Target, a DUF4376 domain-containing protein from Pseudomonas (possibly a single domain of it): RGVDLMSVYVRIYADKVVEQIETNGDISTMYPPTLVWVCVDHLDPLPRQGWLAKEQGGEWLFSPELPITATPETQAVAIAAERFMHEAGGVIVDGLTIETTRDSQTLIAGMGLSAIVDPEYRCNFKSANGFVEIDAPRILAIAKAVRTHVQACFDRERELLLAIDSGNYRPEMLTEGWPDVPPVPEPGL

Starting nanobody (VHH): QVQLQESGGGLVQAGGSLRLSCTTSGFTDDPYIISWFRQAPGEEREFVGAIRWVGGLTDYADSVEGRFTISRDNAKNTFYLQMNSLKTEDTAVYYCARARPGRVKIRDESSYDVWGQGTQVTVSS

Co-folded model of the target and the binder:
Amino acid sequence: RGVDLMSVYVRIYADKVVEQIETNGDISTMYPPTLVWVCVDHLDPLPRQGWLAKEQGGEWLFSPELPITATPETQAVAIAAERFMHEAGGVIVDGLTIETTRDSQTLIAGMGLSAIVDPEYRCNFKSANGFVEIDAPRILAIAKAVRTHVQACFDRERELLLAIDSGNYRPEMLTEGWPDVPPVPEPGL
Amino acid sequence: QVQLQESGGGLVQAGGSLRLSCTTSGFTDDPYIISWFRQAPGEEREFVGAIRWVGGLTDYADSVEGRFTISRDNAKNTFYLQMNSLKTEDTAVYYCARARPGRVKIRDESSYDVWGQGTQVTVSS
């Protein structure tokens, strides 16, 4: 009765939201003054248990708890995702920018086979700058460069997994040591 | 098809805080990177920060390090930019953007193939 004017409060301890209540009562009379309660009616989404809480400039600032606890398993998943991003990063071969996506790897392997069985094989290759005709020696150079790039990505993933197993993994290593990638074309040039 | 929509912009006094949202749809299971960029009038669009969907690793421009935080809420397909201790020089249109696999130069705007329409943030003295 008379509860239509409910407010939502969170309790903060050790820089985290540890409790959430909804009440029309006076927090200062309901709880010991040593507990830190903050009205959060104005926030969307409302802070939830487990969220980080920091006081800055007389205001309380809330953020969701980071979703992933670092474990060997979650680190391995992140490393595989990073390898996938870099694997698709491309290579430059004799001035041509060659895509190294999984689809491109498959097509290039097929062209490589044709170039092996027919030294006079030629095809029109779709590059980032349009189609260009290439011969068997050039097709084989492209296939080799693509394989070298993909292998370097997997070699780096393996190194990072070994670092996890040996206890030497650091989070900044995730973005280090991958093969170089071609520049991304600038818009408007 | 992949789409991004920003919201949460507005007018705020210097020293205040604001939270931007980036709602995503149409994404595949492939890994990707979500970034925030901003553009002040007459200026080039500049990198603010990025988050890797897998693992949650973040990177921030020096000008916002320690003041801005990128986070995500898997249940809502939403990324957030929490902006604290705002300054008048933070006034800009803020964009979220997605980099597809193979685009690893995360600070370069050319790495991003999907962009939101932007949301205005104005910081008054």
């Amino acid at each position: 009765r008379g509860v239509d004017l409910m407010s939502v409060y969170v309790r903060i301890y050790a820089d985290k939201v540890v409790e959430q209540i909804e009440t029309n009562g006076d927090i200062s009379t309901m709880y010991p003054p040593t507990l830190v309660w903050v009205c959060v009616d104005h926030l969307d989404p409302l802070p939830r248990q487990g969220w980080l809480a920091k006081e800055q400039g007389g205001e309380w600032l809330f953020s969701p708890e980071l979703p992933i606890t670092a474990t060997p398993e979650t680190q391995a998943v992140a490393i595989a995702a990073e390898r996938f991003m870099h694997e698709a990063g491309g290579v430059i071969v004799d001035g041509l920018t060659i895509e190294t996506t999984r689809d491109s790897q498959t097509l290039i392997a097929g062209m490589g086979l044709s170039a092996i069985v027919d030294p006079e094989y030629r095809c029109n290759f779709k590059s980032a700058n349009g189609f260009v005709e290439i011969d068997a020696p050039r097709i084989l150079a492209i296939a080799k460069a693509v394989r070298t790039h993909v292998q370097a990505c997997f070699d780096r993933e393996r190194e990072l997994l070994l670092a996890i197993d040996s206890g030497n993994y650091r989070p900044e290593m995730l973005t280090e040591g991958w093969p170089d990638v071609p520049p991304v074309p600038e818009p408007g040039l | 098809q992949v789409q991004l929509q920003e919201s949460g912009g507005g007018l705020v006094q210097a020293g205040g805080s604001l939270r931007l949202s980036c709602t995503t749809s149409g994404f595949t299971d492939d890994p990707y990177i979500i970034s925030w960029f901003r553009q002040a009038p007459g200026e080039e669009r500049e990198f603010v920060g990025a988050i890797r969907w897998v693992g949650g690793l973040t990177d921030y421009a020096d000008s916002v390090e320690g003041r801005f935080t990128i986070s995500r809420d898997n249940a809502k397909n939403t990324f957030y930019l929490q902006m604290n201790s705002l300054k008048t020089e933070d006034t800009a249109v803020y964009y979220c953007a997605r980099a597809r696999p193979g685009r690893v130069k995360i600070r370069d705007e050319s790495s991003y193939d999907v962009w939101g329409q932007g949301t205005q943030v104005t910081v008054s003295s």

The site centres on a helical stretch of the target. The binder's CDR1 residues Asp30, Pro31 and Ile33 cover target Ala81, Phe84 and Met85. In CDR2, Arg52 forms a salt bridge with target Glu82, Val54 rests on target Val77 and Ala81, and Leu57 meets target Leu174. CDR3 extends from target Phe84, Met85 and His86 to a target loop carrying Val181 and Val184. Numbering is sequential along each chain and follows no antibody scheme.

All structures and effects on binding described here are computed rather than measured. Each step modifies the reference, the best design so far, and is compared with it.

## Step 1: Leu57Tyr

Leu57Tyr, in CDR2, is predicted to stabilize the complex. Leucine reaches only target Leu174, while tyrosine keeps that contact and adds target Glu172 and Thr175. A broad ring with a polar tip plausibly suits this mix of hydrophobic and polar side chains. Tyr57 is carried forward.

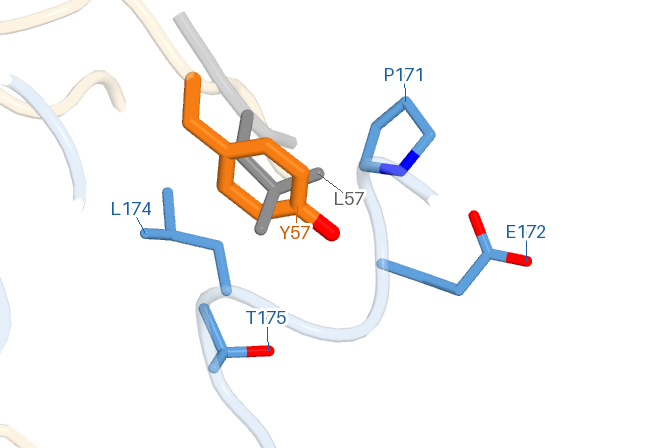
Leu57Tyr beside target Pro171, Glu172, Leu174 and Thr175, with the old side chain gray, the new one orange and target residues blue. In every panel, a dashed line is a polar contact in that particular model; the text follows the consensus of the predictions, so the two can differ.

## Step 2: Pro31Ala + Gly55Ile

Pro31Ala + Gly55Ile gives a large predicted loss, and the reference stays. In CDR1, Pro31 lies against target Ala81, Phe84 and Met85, while Gly55 in CDR2 grazes target Ala78. The variant cannot be placed reliably, so its contacts are unknown. Alanine may give up proline's packing and rigidity, or isoleucine may crowd the helix.

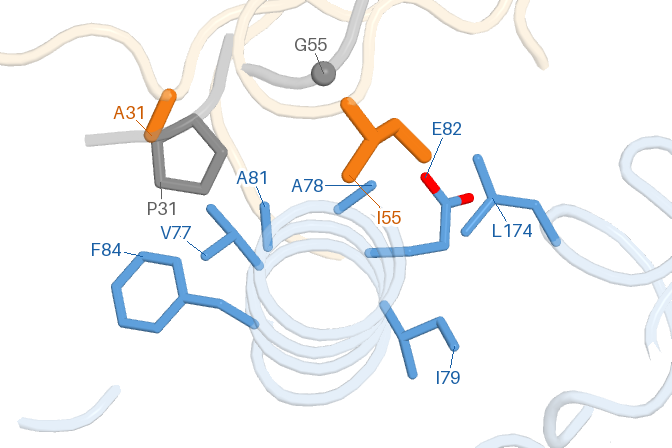
Pro31Ala + Gly55Ile laid onto the reference pose, near target Ala78, Ala81, Glu82 and Phe84.

## Step 3: Asp30Leu + Pro101Leu

With Asp30Leu + Pro101Leu, the nanobody is predicted to bind far more weakly, and neither substitution is kept. Both original residues touch target Phe84, and Pro101, in CDR3, also meets target Met85. Leucine might seem a natural partner for these hydrophobic side chains, yet no dependable pose emerges. Altered loop shape is one possible cause.

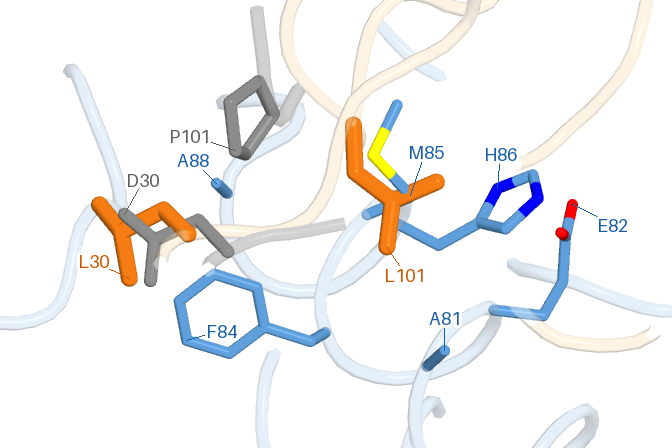
Asp30Leu + Pro101Leu superimposed on the reference pose, near target Ala81, Phe84, Met85 and Ala88.

## Step 4: Arg100Tyr

Arg100Tyr, in CDR3, is predicted to destabilize the complex and is dropped. Arginine and tyrosine alike only brush target Met85, so local contacts do not explain the result. Elsewhere, binder Tyr57 loses its contact with target Glu172, which suggests an indirect effect.

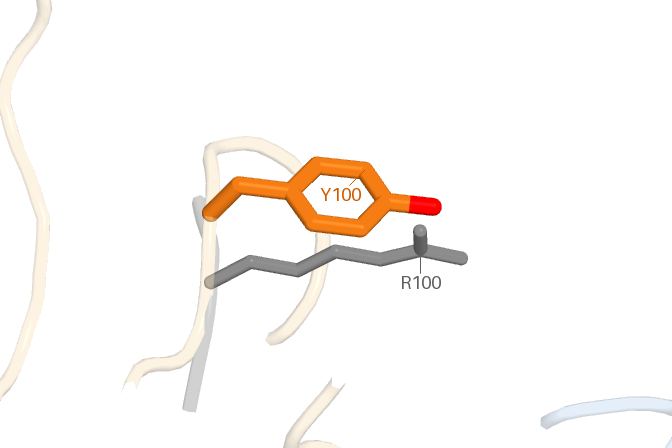
Arg100Tyr, with no target residue close enough to be drawn.

## Step 5: Pro101Trp

Pro101Trp brings a large predicted loss, leaving the reference unchanged. Proline fits against target Phe84 and Met85, whereas the tryptophan variant has no trustworthy placement. This single substitution shows that the position is sensitive, perhaps because proline restrains the CDR3 backbone or because a larger side chain lacks room.

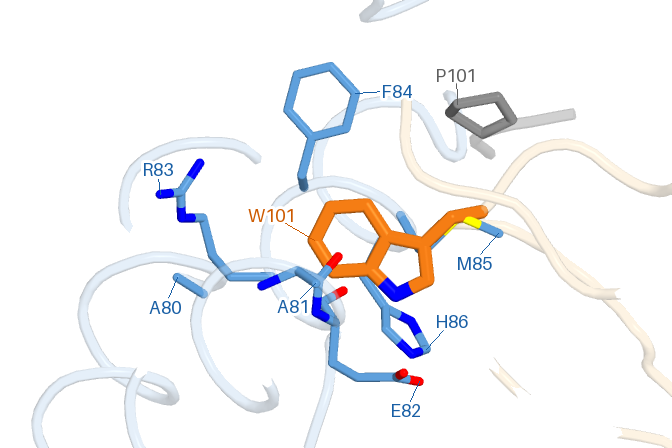
Pro101Trp laid onto the reference pose, beside target Ala80 through His86.

## Step 6: Asp30Gln + Arg100Tyr

Asp30Gln + Arg100Tyr is predicted to destabilize the complex severely and is set aside. In the reference, Asp30 leans on target Phe84 and Arg100 skims target Met85; the new contacts are uncertain. The predicted loss exceeds that of Arg100Tyr alone, implicating Asp30Gln, at least in this combination. Aspartate's charge or short polar side chain may help organize CDR1.

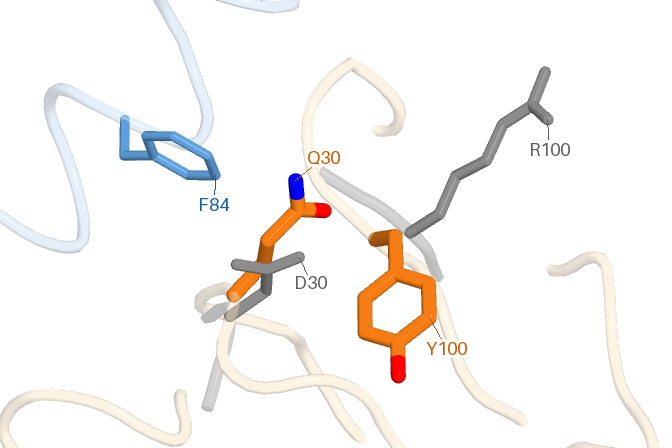
Asp30Gln + Arg100Tyr overlaid on the reference pose, with target Phe84.

## Step 7: Lys105Arg + Asp108Tyr

The CDR3 variant Lys105Arg + Asp108Tyr is predicted to bind more tightly. Lys105 only grazes target Val181, Pro182 and Pro183, but Arg105 hydrogen-bonds to the backbone of target Val181 and lies against target Pro183. Arginine's flat guanidinium group is suited to both jobs. Binder position 108 has no persistent target contact before or after.

The pose shifts, parting binder Asp30 from target Phe84 and binder Ser110 from target Val184. The contacts point to Arg105 as the likelier contributor, though it is not tested alone. Both substitutions enter the reference.

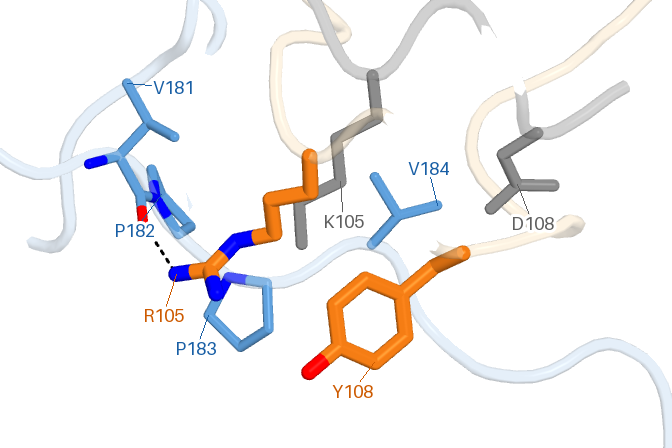
Lys105Arg + Asp108Tyr with target Val181, Pro182, Pro183 and Val184.

## Step 8: Tyr57Leu + Arg105Lys

Tyr57Leu + Arg105Lys restores starting residues and produces a predicted loss. Tyr57 by now spans target Pro171, Glu172, Leu174 and Thr175, of which leucine retains only Leu174. In the shifted pose, Lys105 touches target Val181 and Val184 but lacks arginine's backbone hydrogen bond. Tyr108 evidently cannot compensate for the two reversions together, and the reference keeps Tyr57 and Arg105.

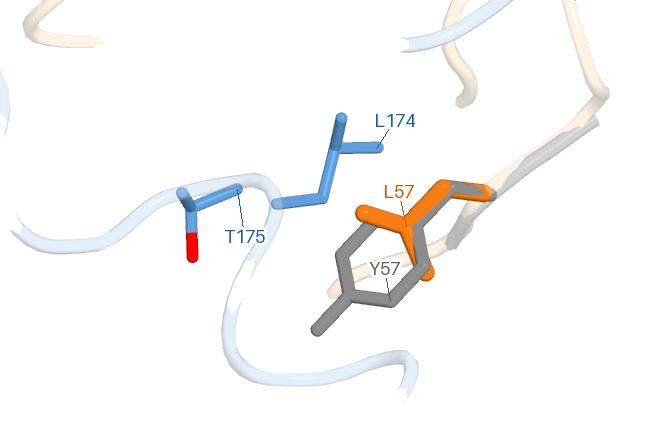
Tyr57Leu beside target Leu174 and Thr175, with the old binder laid onto the new pose.

## Step 9: Ala99Asn + Arg103Gly

Ala99Asn + Arg103Gly, both in CDR3, yields a predicted gain and becomes the reference. Position 99 stays in marginal contact with target Met85, and Gly103 gives up arginine's contact with target Val184, so neither site explains the result directly.

The binder settles differently: Asp30 regains target Phe84, Ser110 regains target Val184, and Arg105 adds packing against target Val181. In exchange, Pro101 draws away from target Phe84 and Met85, and Gly102 loses its backbone hydrogen bond to target Met85. Glycine's flexibility may permit this rearrangement, but Asn99 could also contribute.

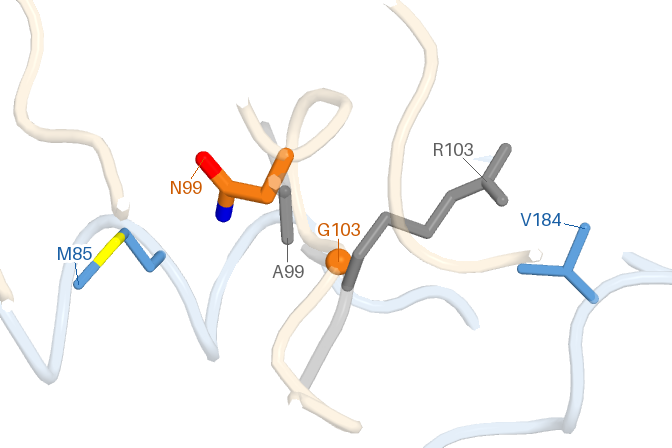
Ala99Asn + Arg103Gly with target Met85 and Val184.

## Step 10: Arg52Leu + Val54Ala

Arg52Leu + Val54Ala, in CDR2, is predicted to bind much more weakly and is discarded. Leu52 touches target Ala78 and Ala81 but cannot replace the salt bridge to target Glu82. Where valine covers target Val77 and Ala81, Ala54 scarcely reaches the former. As the pose moves, binder Pro31 loses target Met85, and binder Tyr57 loses target Pro171 and Glu172. The charge pair and neighbouring valine may together hold the binder in register.

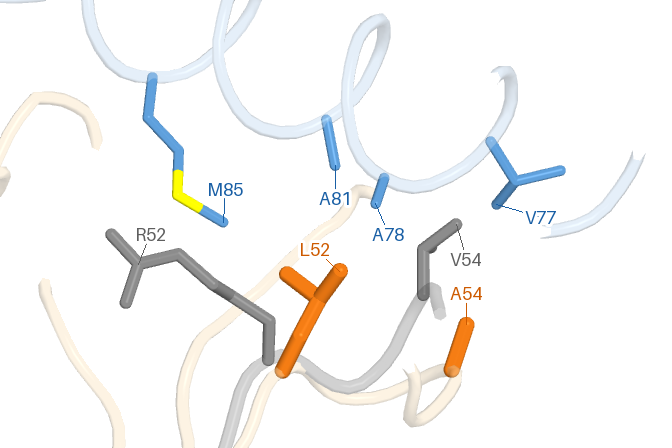
Arg52Leu + Val54Ala near target Val77, Ala78, Ala81 and Met85, with the old binder laid onto the new pose.

## Step 11: Arg52Gly + Gly102Ala

A large predicted loss follows Arg52Gly + Gly102Ala, so the reference stands. No reliable pose is available, but Gly52 has no side chain to pair with target Glu82. Gly102 lightly touches target Met85, Ala88 and Gly89, and an added methyl group might strain CDR3. Either substitution could be responsible.

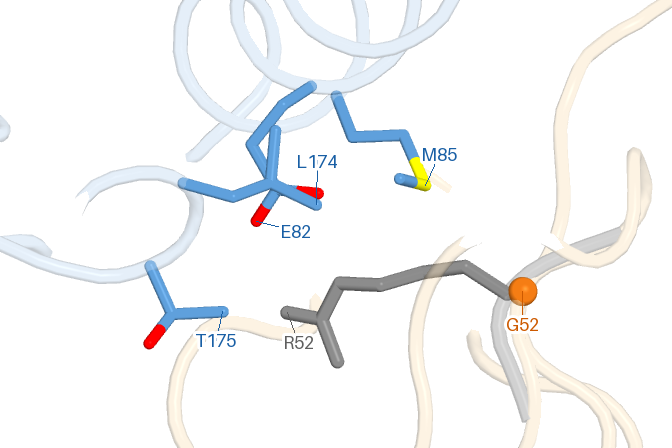
Arg52Gly laid onto the reference pose, with target Glu82, Met85, Leu174 and Thr175.

## Step 12: Ile33Phe

Ile33Phe, in CDR1, is predicted to destabilize the complex greatly and is not retained. Both side chains contact target Met85, but the pose shifts with phenylalanine. Binder Tyr57 loses target Glu172, while binder Arg105 and Tyr108 replace Ser110 against target Val184. The bulkier ring may keep its local contact at the expense of the wider fit.

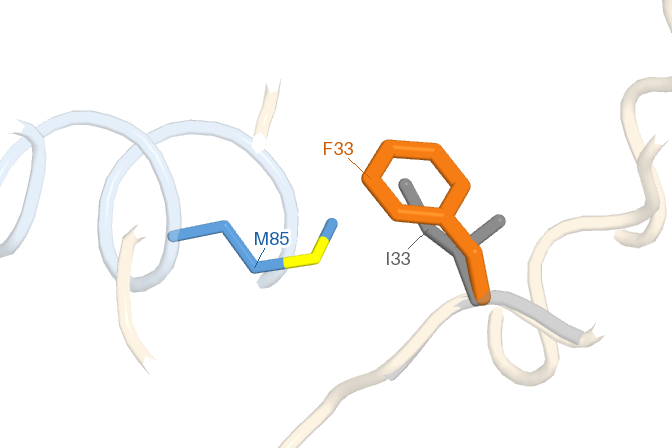
Ile33Phe beside target Met85, with the old binder laid onto the new pose.

## Step 13: Ser110Gly

Ser110Gly, in CDR3, leaves predicted binding about the same. Serine rests against target Val184, which glycine hardly reaches. Binder Tyr108 now packs against that valine and hydrogen-bonds to its backbone, possibly offsetting the missing side chain. The reference keeps Ser110.

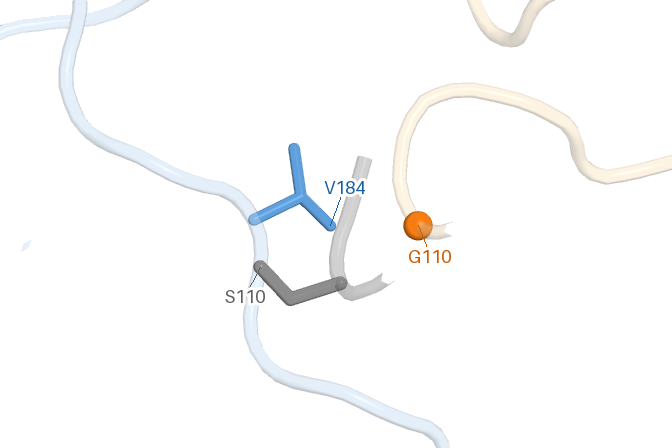
Ser110Gly beside target Val184.

## Step 14: Pro31Arg + Arg52Thr

Pro31Arg + Arg52Thr is predicted to bind far more weakly, and neither substitution is adopted. The variant's placement is unresolved, so only the old contacts offer clues. Arg31 puts a long, charged side chain where proline meets nonpolar target Ala81, Phe84 and Met85. Thr52, short and neutral, cannot form the salt bridge with target Glu82.

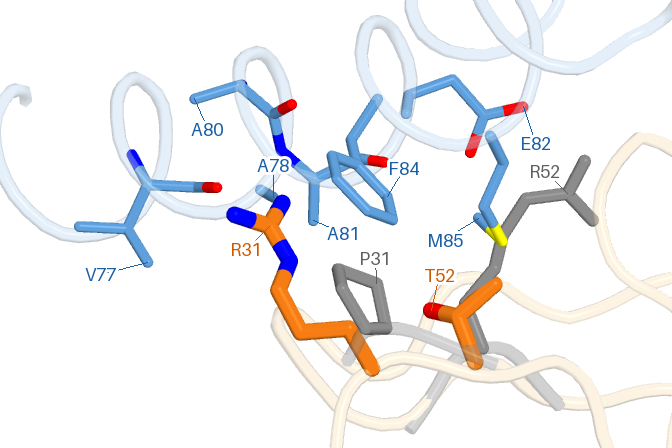
Pro31Arg + Arg52Thr superimposed on the reference pose, near target Ala81, Glu82, Phe84 and Met85.

## Step 15: Pro101Val + Arg105Leu

Pro101Val + Arg105Leu causes a large predicted loss, and the reference holds. The variant finds no convincing pose. Leucine's side chain cannot reproduce the hydrogen bond from Arg105 to target Val181. Pro101 now only brushes target Ala88 and Thr101, so any cost of replacing it may reflect loop shape more than packing.

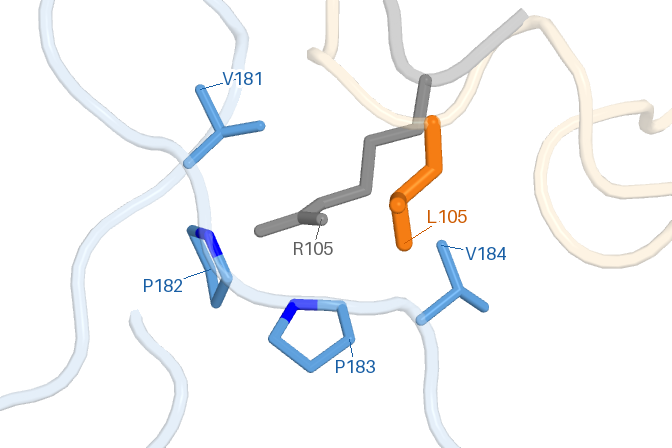
Arg105Leu laid onto the reference pose, beside target Val181, Pro182, Pro183 and Val184.

## The final design and what the predictions favor

The best design comes from step 9 and carries Leu57Tyr + Ala99Asn + Arg103Gly + Lys105Arg + Asp108Tyr. It is predicted to bind far more tightly than the start, with a confidently modelled interface.

Final sequence: QVQLQESGGGLVQAGGSLRLSCTTSGFTDDPYIISWFRQAPGEEREFVGAIRWVGGYTDYADSVEGRFTISRDNAKNTFYLQMNSLKTEDTAVYYCARNRPGGVRIRYESSYDVWGQGTQVTVSS

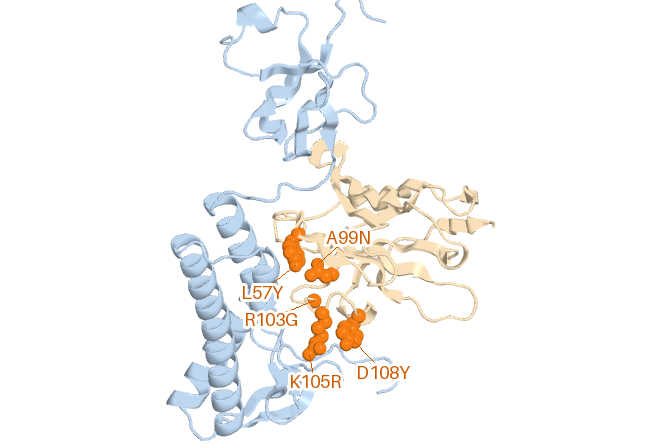
The whole final complex, with the target pale blue, the binder pale orange and side chains that differ from the start as orange spheres.

Along the target helix from Val77 to His86, the predictions favor compact nonpolar binder side chains: Pro31, Ile33 and Val54. Binder Val104 also sits here but is never varied. Polar binder residues complete the patch, with Asp30 against target Phe84 and positively charged Arg52 opposite target Glu82.

Beyond that helix, the predictions favor tyrosine at binder position 57 to cover the surface around target Leu174, and arginine at 105 to donate a hydrogen bond to the backbone of target Val181. CDR3 fares best with Arg100 and Pro101 retained and with Asn99 and Gly103 together, while position 110 tolerates glycine. Support for positions 30, 31, 52, 54 and 105 comes only from paired substitutions and is less certain.

The changes to avoid, on these predictions, are removing the charge at 52, replacing either proline, and placing a bulky aromatic ring at 33, 100 or 101.